Interviewer: The target is a DUF2017 domain-containing protein, and the binder is a 66-residue minibinder.
Target sequence: MAKAFKFGIKGITGYLEPAERELLRSLFDDVVSMLEPEERTNQDPLAALVGLDSAAREPSDRALRRLLPNVSKNDDAASLEFRRYTERSLRESKIGALKAASLGLDKDELVLTPADARHWSMALNDVRLVLAERLDIRDDEDAGHVHLMQDWSQAEDVESYLALVYNFTTWLQESLVQAMLQSLETRR
Starting binder: MSIKEKIKKLEKAAKADDEEEFKKALEELKETGDPEVIEIALLASQIYGDFKGIQTIIYEYLFYLN

Modelled complex:
Amino acid sequence: MAKAFKFGIKGITGYLEPAERELLRSLFDDVVSMLEPEERTNQDPLAALVGLDSAAREPSDRALRRLLPNVSKNDDAASLEFRRYTERSLRESKIGALKAASLGLDKDELVLTPADARHWSMALNDVRLVLAERLDIRDDEDAGHVHLMQDWSQAEDVESYLALVYNFTTWLQESLVQAMLQSLETRR
Amino acid sequence: MSIKEKIKKLEKAAKADDEEEFKKALEELKETGDPEVIEIALLASQIYGDFKGIQTIIYEYLFYLN
Repeated sequence: MAKAFKFGIKGITGYLEPAERELLRSLFDDVVSMLEPEERTNQDPLAALVGLDSAAREPSDRALRRLLPNVSKNDDAASLEFRRYTERSLRESKIGALKAASLGLDKDELVLTPADARHWSMALNDVRLVLAERLDIRDDEDAGHVHLMQDWSQAEDVESYLALVYNFTTWLQESLVQAMLQSLETRR
Repeated sequence: MSIKEKIKKLEKAAKADDEEEFKKALEELKETGDPEVIEIALLASQIYGDFKGIQTIIYEYLFYLN
């Protein structure tokens, strides 16, 4: 049984069973793959140049915009210029955090340094943004409906399963940030 | 106002998707002069920014201004 992140004498700790570790590893790997779309394969360089990976891409484009959100609200020239200069660095930072969090999944018990906690918080948030897009969560009403799904035995289709995974990762992220806040209080 | 209260003010603004109030609360946190307090407060607010305008503000600070 997974245990929420908590702050205590050992610092920030959590516990995940093997199935939960495999699930999170798969989720982190999926988000990494979304952030590194073309460099893992012998892709045709011409196809990348002409943007052929954009075909039938609306769901993936929306998820990627959630991960790289800096221009989505304004769509003006300043926002586009800012996105061009920072996107590569942001992409690399997210990949780094996801991979760092994934390294902690080799053990049942998690003991996080402050840097580990930062990486985990960012990694969980990115996973949730991708899941939210796949679940078509657009506002607080949609989020409220997804939150009502609480019982894994009720997952009878892909959407119900994704809702439970979203709630699980939300539960982890909520507990982590609370542990980080408690840790901050004791160090001030 | 304590650091804890300033962090709660930021989270409240994030929940409400109130960009102006979020910016004001962030400026108050910057006055502490403690980058770790600011970073953790922004990470704690991140969960509320999934589909809200504050997401850009949070990511810009966490990524660019640190």
How does the starting design sit?

Designer: Mostly through two helices and the loop between them, against a largely helical face of the target. On the binder's third helix, I40 rests on the target's M180, L181 and L184, while E39 pairs with R118. In the loop, D50 holds R66 and R128. On the fourth helix, Y59 and F63 cover L90. At the edge, K4 on the first helix pairs with E185. The structures and the binding outcomes here are all computed; nobody has measured them.

Interviewer: The first variant carries Q46->Y and L62->F. Q46, on the third helix, lies against the target's N125; L62, on the fourth, only grazes R118. How would you describe the impact of this pair on binding?

Designer: Negative, most likely, so the template stays. Y46 keeps N125 and adds L129, while F62 still just grazes R118. Perhaps a bulky ring suits this polar spot less well than glutamine, but the two mutations aren't separated.

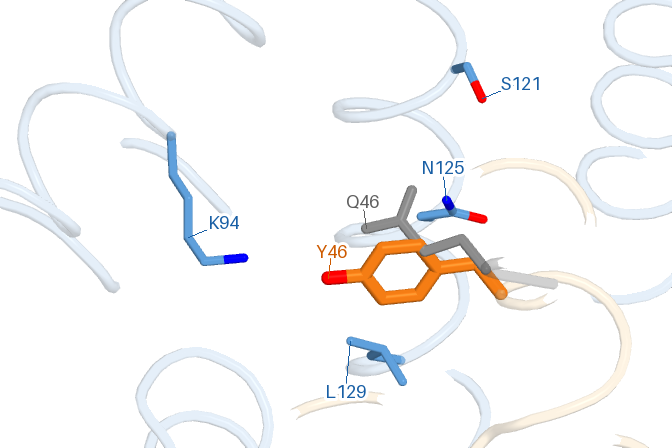
Q46->Y beside the target's K94, S121, N125 and L129, with the old side chain gray, the new one orange and the target blue. Throughout, dashed lines are the polar contacts of just the one model drawn; a bond that most other predictions lack is treated as absent in the text.

Interviewer: Next, Q46->Y with G49->M. Q46 still lies against N125, and G49, in the loop, has no lasting contact. Keep or toss, binding-wise?

Designer: Toss; binding is predicted to worsen. Y46 now touches M122 and N125, and M49 brushes N125 and L129. Again the extra contact doesn't pay, possibly because the large ring crowds a polar spot. The pair can't say which mutation is at fault.

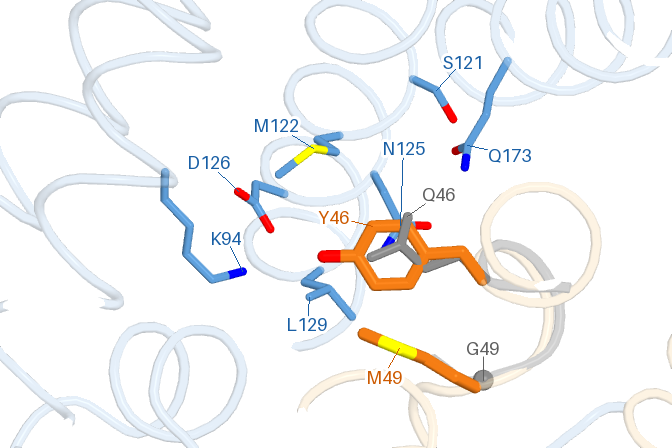
Q46->Y and G49->M near the target's S121, M122, N125 and L129.

Interviewer: Now K4->M, G49->M and Y64->N on the same template. K4 pairs with E185, G49 touches nothing, and Y64, in the tail after the last helix, covers T86. Could these boost the avidity of the binder for the target?

Designer: Yes, they're predicted to boost binding, and all three carry forward into a new template. M4 gives up the charge pair but lies against L181 and E185. M49 only skims N125 and L129, and N64 touches nothing. Elsewhere, the side chains of Q46 and Q55 gain hydrogen bonds to the backbone of S121 and R66. A greasy side chain beside L181 may help, though no single mutation earns the credit.

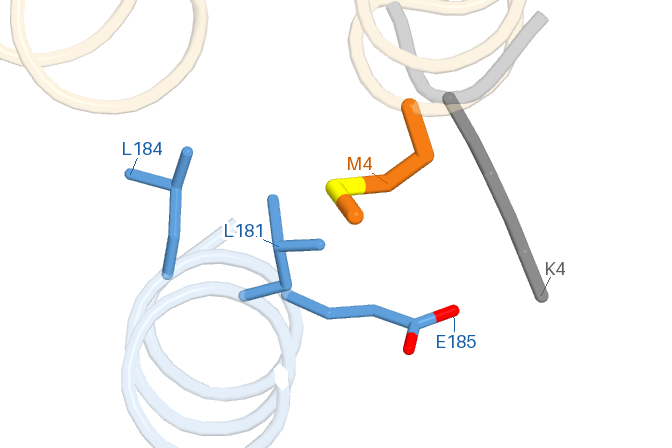
K4->M beside the target's L181, L184 and E185.

Interviewer: From that template, V37->E and F51->E. V37, on the third helix, rests on L184; F51, in the loop, covers R66, A132, I137, R138 and D139. Does the variant outperform the template at binding?

Designer: Yes, it's predicted to outperform, so both mutations stay and the template changes again. E37 still rests on L184 and adds a salt bridge with R187, a sensible match of opposite charges. E51 loses all its contacts, so that broad patch under F51 seems dispensable, at least in this pairing.

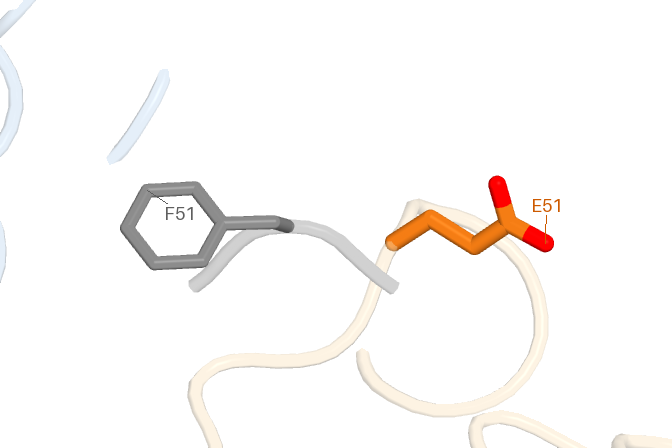
F51->E, with the old binder laid onto the new pose and no target residue close enough to be drawn.

Interviewer: I only have budget for variants that improve binding. Do M4->I and T56->S qualify? M4 touches L181 and E185; T56, on the fourth helix, touches V71.

Designer: They don't; binding is expected to go down, and the template holds. I4 keeps E185 but loses L181, perhaps because its side chain is shorter. S56 still meets V71, so its contacts don't show whether it contributes.

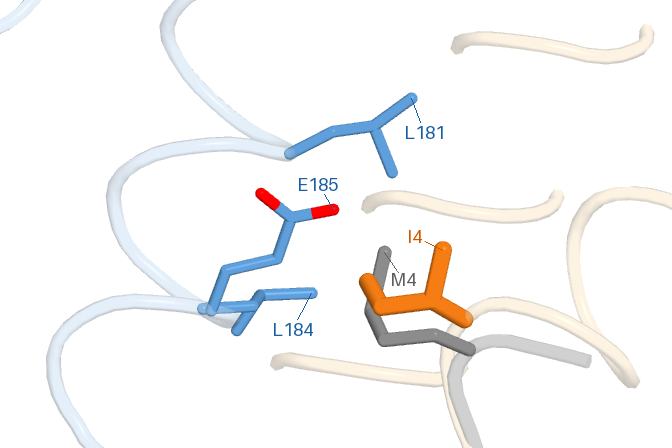
M4->I beside the target's L181, L184 and E185.

Interviewer: Then E37->V, M49->G and Q55->Y. E37 holds R187 and rests on L184. M49 now covers R128, L129 and Y166, with its backbone bonded to R66. Q55, on the fourth helix, hydrogen-bonds to R66 and lies on P69. How would you describe the impact on binding?

Designer: Strongly negative, most likely. V37 keeps only L184, G49 touches nothing, and Y55 trades its R66 bonds for one to K94, plus contact with L129. The simplest inference is that too many anchors go at once; the shares can't be divided.

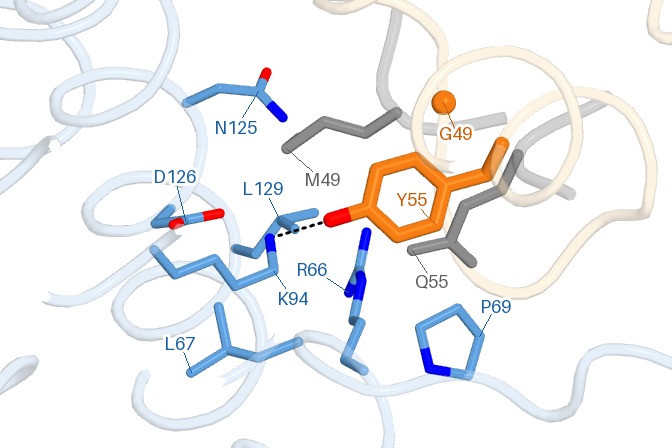
Q55->Y and M49->G near the target's R66, P69, K94 and L129.

Interviewer: Still on the template from the V37->E variant: I47->M, Y59->F and F63->V. I47 rests on Q173, E174 and V177, Y59 bonds to K94 and covers P69 and L90, and F63 covers L90, S93, K94 and M122. Keep or toss?

Designer: Toss; binding is predicted to worsen. M47 keeps its contacts. F59 loses the hydrogen bond to K94, as it must without a hydroxyl, though it adds L129. V63, much smaller, reaches only L90. The loss of side-chain size at 63 is a plausible culprit, not a proven one.

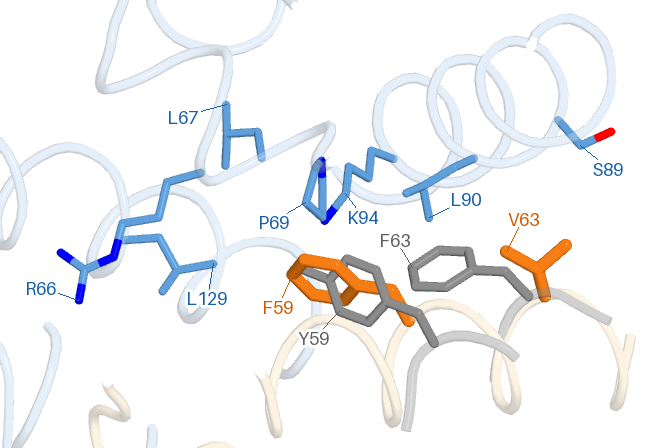
Y59->F and F63->V near the target's P69, L90, K94 and L129.

Interviewer: Two acids on the third helix go next: E36->W and E39->I. E36 pairs with R187, and E39 with R118. Could that boost the avidity of the binder for the target?

Designer: No, it's predicted to weaken binding. W36 moves onto P114, and I39 still touches R118 but can't pair with it. Losing two negative charges opposite arginines is the likely reason, with the blame shared between them.

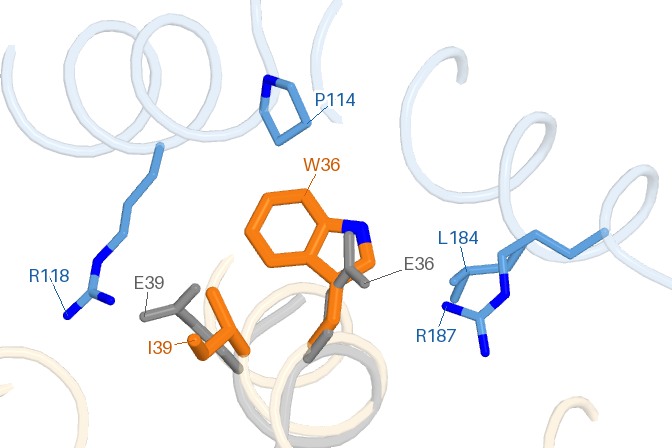
E36->W and E39->I beside the target's P114, R118, L184 and R187.

Interviewer: What about M4->K with G53->K? M4 touches L181 and E185, while G53, on the fourth helix, touches nothing. Does this variant outperform the template?

Designer: No, it's predicted to underperform badly. K4 merely grazes E185 and leaves L181, and K53 finds no partner. A charged side chain is probably a poor stand-in for methionine beside L181. K53 can't be cleared, but its contacts give no reason to blame it.

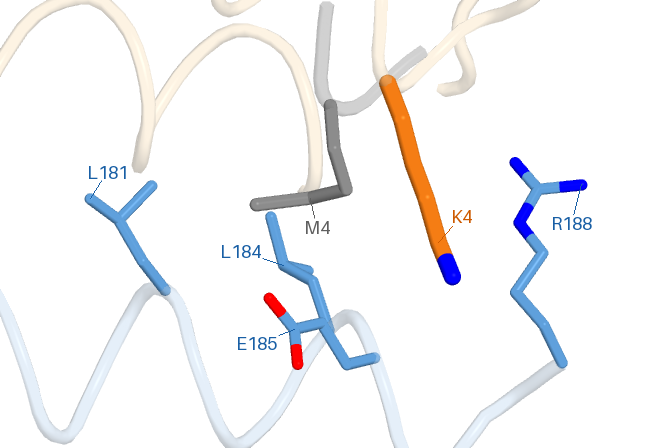
M4->K near the target's L181, L184, E185 and R188.

Interviewer: Next, E37->G, L43->F and I47->S, all on the third helix. E37 holds R187, L43 lies on R118 and M180, and I47 covers Q173, E174 and V177. With budget only for improvements, do they qualify?

Designer: They don't; binding is expected to drop sharply. G37 only skims L184 and R188, and S47 keeps just its backbone bond to R128. F43 actually gains S121 and M122. The loss of charge and greasy surface at 37 and 47 may outweigh that gain, though the three act together.

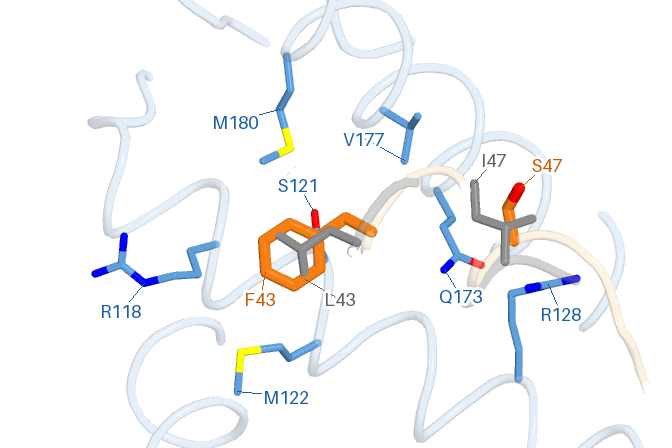
L43->F and I47->S near the target's S121, M122, R128 and V177.

Interviewer: F63->H and L65->Y, then. F63 covers L90, S93, K94 and M122; L65, in the tail, covers T86 and L90. How would you describe the impact on binding?

Designer: Negative, most likely. H63 gains a hydrogen bond to S93 but loses M122, and Y65 has no lasting contact at all. The likely cost is greasy contact around L90 and M122, with neither mutation isolated.

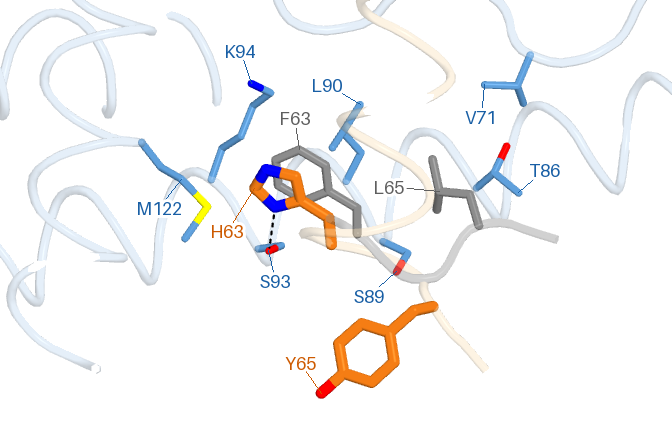
F63->H and L65->Y around the target's T86, L90, S93 and M122.

Interviewer: Larger rings next: L43->Y and F63->W, with M49->H. L43 touches R118 and M180, M49 covers R128, L129 and Y166, and F63 sits as before. Keep or toss, binding-wise?

Designer: Toss; binding is predicted to worsen greatly. Y43 adds S121 and M122. H49 just brushes R66, and W63 shifts to Y85, T86, S89 and L90, leaving S93, K94 and M122. More polar histidine may suit the greasy part of the loop's site poorly, but the three can't be told apart.

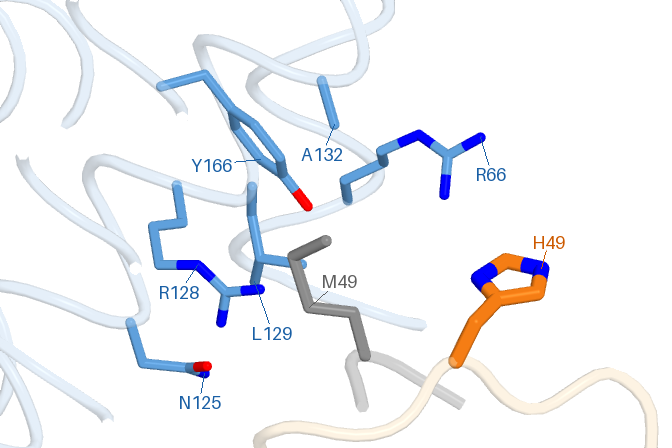
M49->H beside the target's R66, R128, L129 and Y166.

Interviewer: Could K52->N and L65->F boost the avidity of the binder for the target? K52, on the fourth helix, touches nothing in the template, and L65 covers T86 and L90.

Designer: No, the prediction is weaker binding. N52 also touches nothing. F65 meets V71, T86 and S89 but loses L90, so the bigger ring may not fit where leucine does. The salt bridges from D34 and E37 to R187 also vanish, which these local changes don't explain.

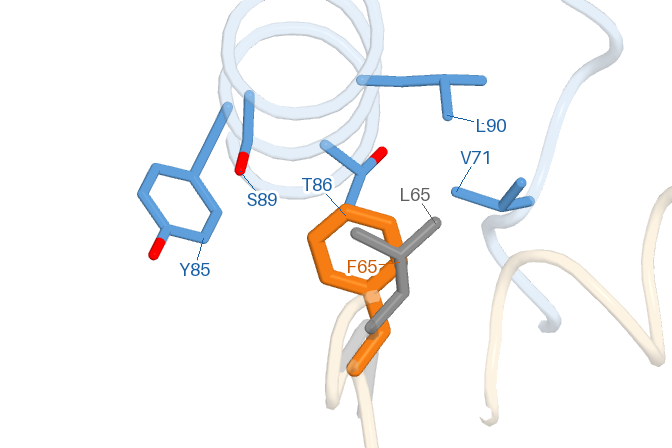
L65->F near the target's V71, T86, S89 and L90.

Interviewer: Does E11->D with T56->I outperform the template? E11, on the first helix, grazes V177 and L181, and T56 touches V71.

Designer: No, it's predicted to underperform. D11, one carbon shorter, loses its light contact, while I56 still meets V71. The backbone bonds from M49 and D50 to R66 go too, and the contacts don't reveal why.

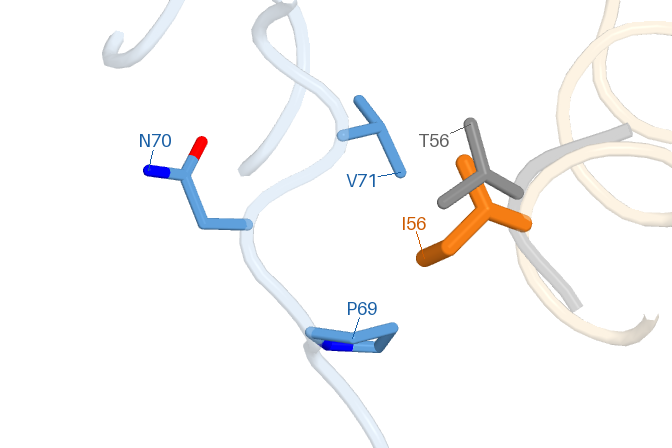
T56->I beside the target's P69, N70 and V71.

Interviewer: And E37->K with L43->F? E37 pairs with R187 and rests on L184; L43 lies on R118 and M180. Remember, I only pay for improvements.

Designer: It doesn't qualify; binding is expected to fall a long way. K37 keeps L184 but puts a positive charge near R187, which should repel it. F43 again gains S121 and M122 without any visible benefit, though it never appears alone.

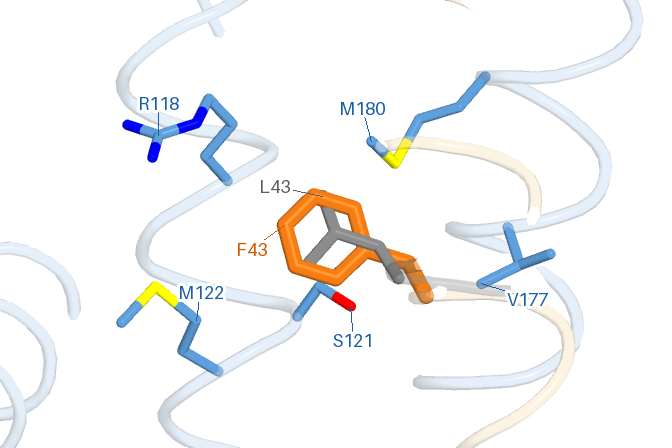
L43->F near the target's R118, S121, M122 and M180.

Interviewer: Now E11->Q and I40->M. E11 grazes V177 and L181; I40 rests on M180, L181 and L184. How would you describe the impact on binding?

Designer: Negative, most likely, and the template stands. Both new residues keep the old contacts. The salt bridges from D34 and E37 to R187 disappear, but nothing local explains that.

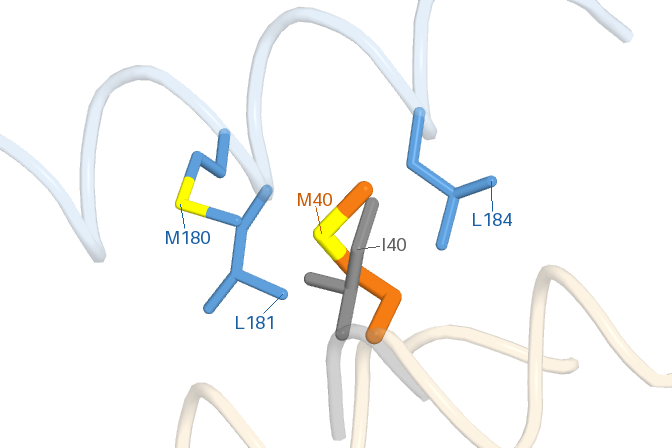
I40->M beside the target's M180, L181 and L184.

Interviewer: So which design comes out on top?

Designer: The one with K4->M, V37->E, G49->M, F51->E and Y64->N, predicted to bind far better than the start.
Best design: MSIMEKIKKLEKAAKADDEEEFKKALEELKETGDPEEIEIALLASQIYMDEKGIQTIIYEYLFNLN

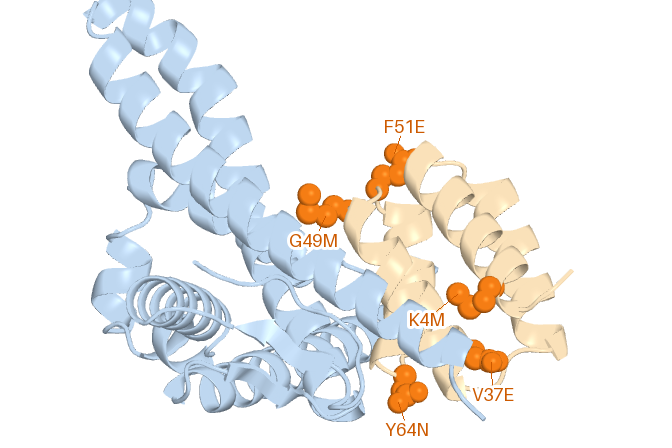
The whole complex, with the target pale blue, the binder pale orange and the side chains that differ from the start as orange spheres.

Interviewer: What does this target want from a binder?

Designer: The predictions favor acids on the third helix facing arginines: E36 and E37 toward R187, E39 toward R118. Neutral or positive replacements there all come in variants predicted to be worse. Beside L181, they favor methionine at 4 over lysine or isoleucine, and I40 stays the better choice over methionine.

In the loop, M49 suits the site around L129 and Y166, while glycine and histidine go with large predicted losses. Position 51 needs no contact. On the fourth helix, keep Q55 for R66, Y59 for K94, and F63 for L90 and M122; valine, histidine and tryptophan at 63 all sit in variants predicted to be weaker. Leucine is favored at 65, and at 43, where larger rings add contacts but never a predicted gain. Q46 looks better than tyrosine.

Avoid trading a matched charge or a snug greasy side chain for sheer bulk. Most of these mutations travel in company, so treat each position as a strong hint, not a verdict.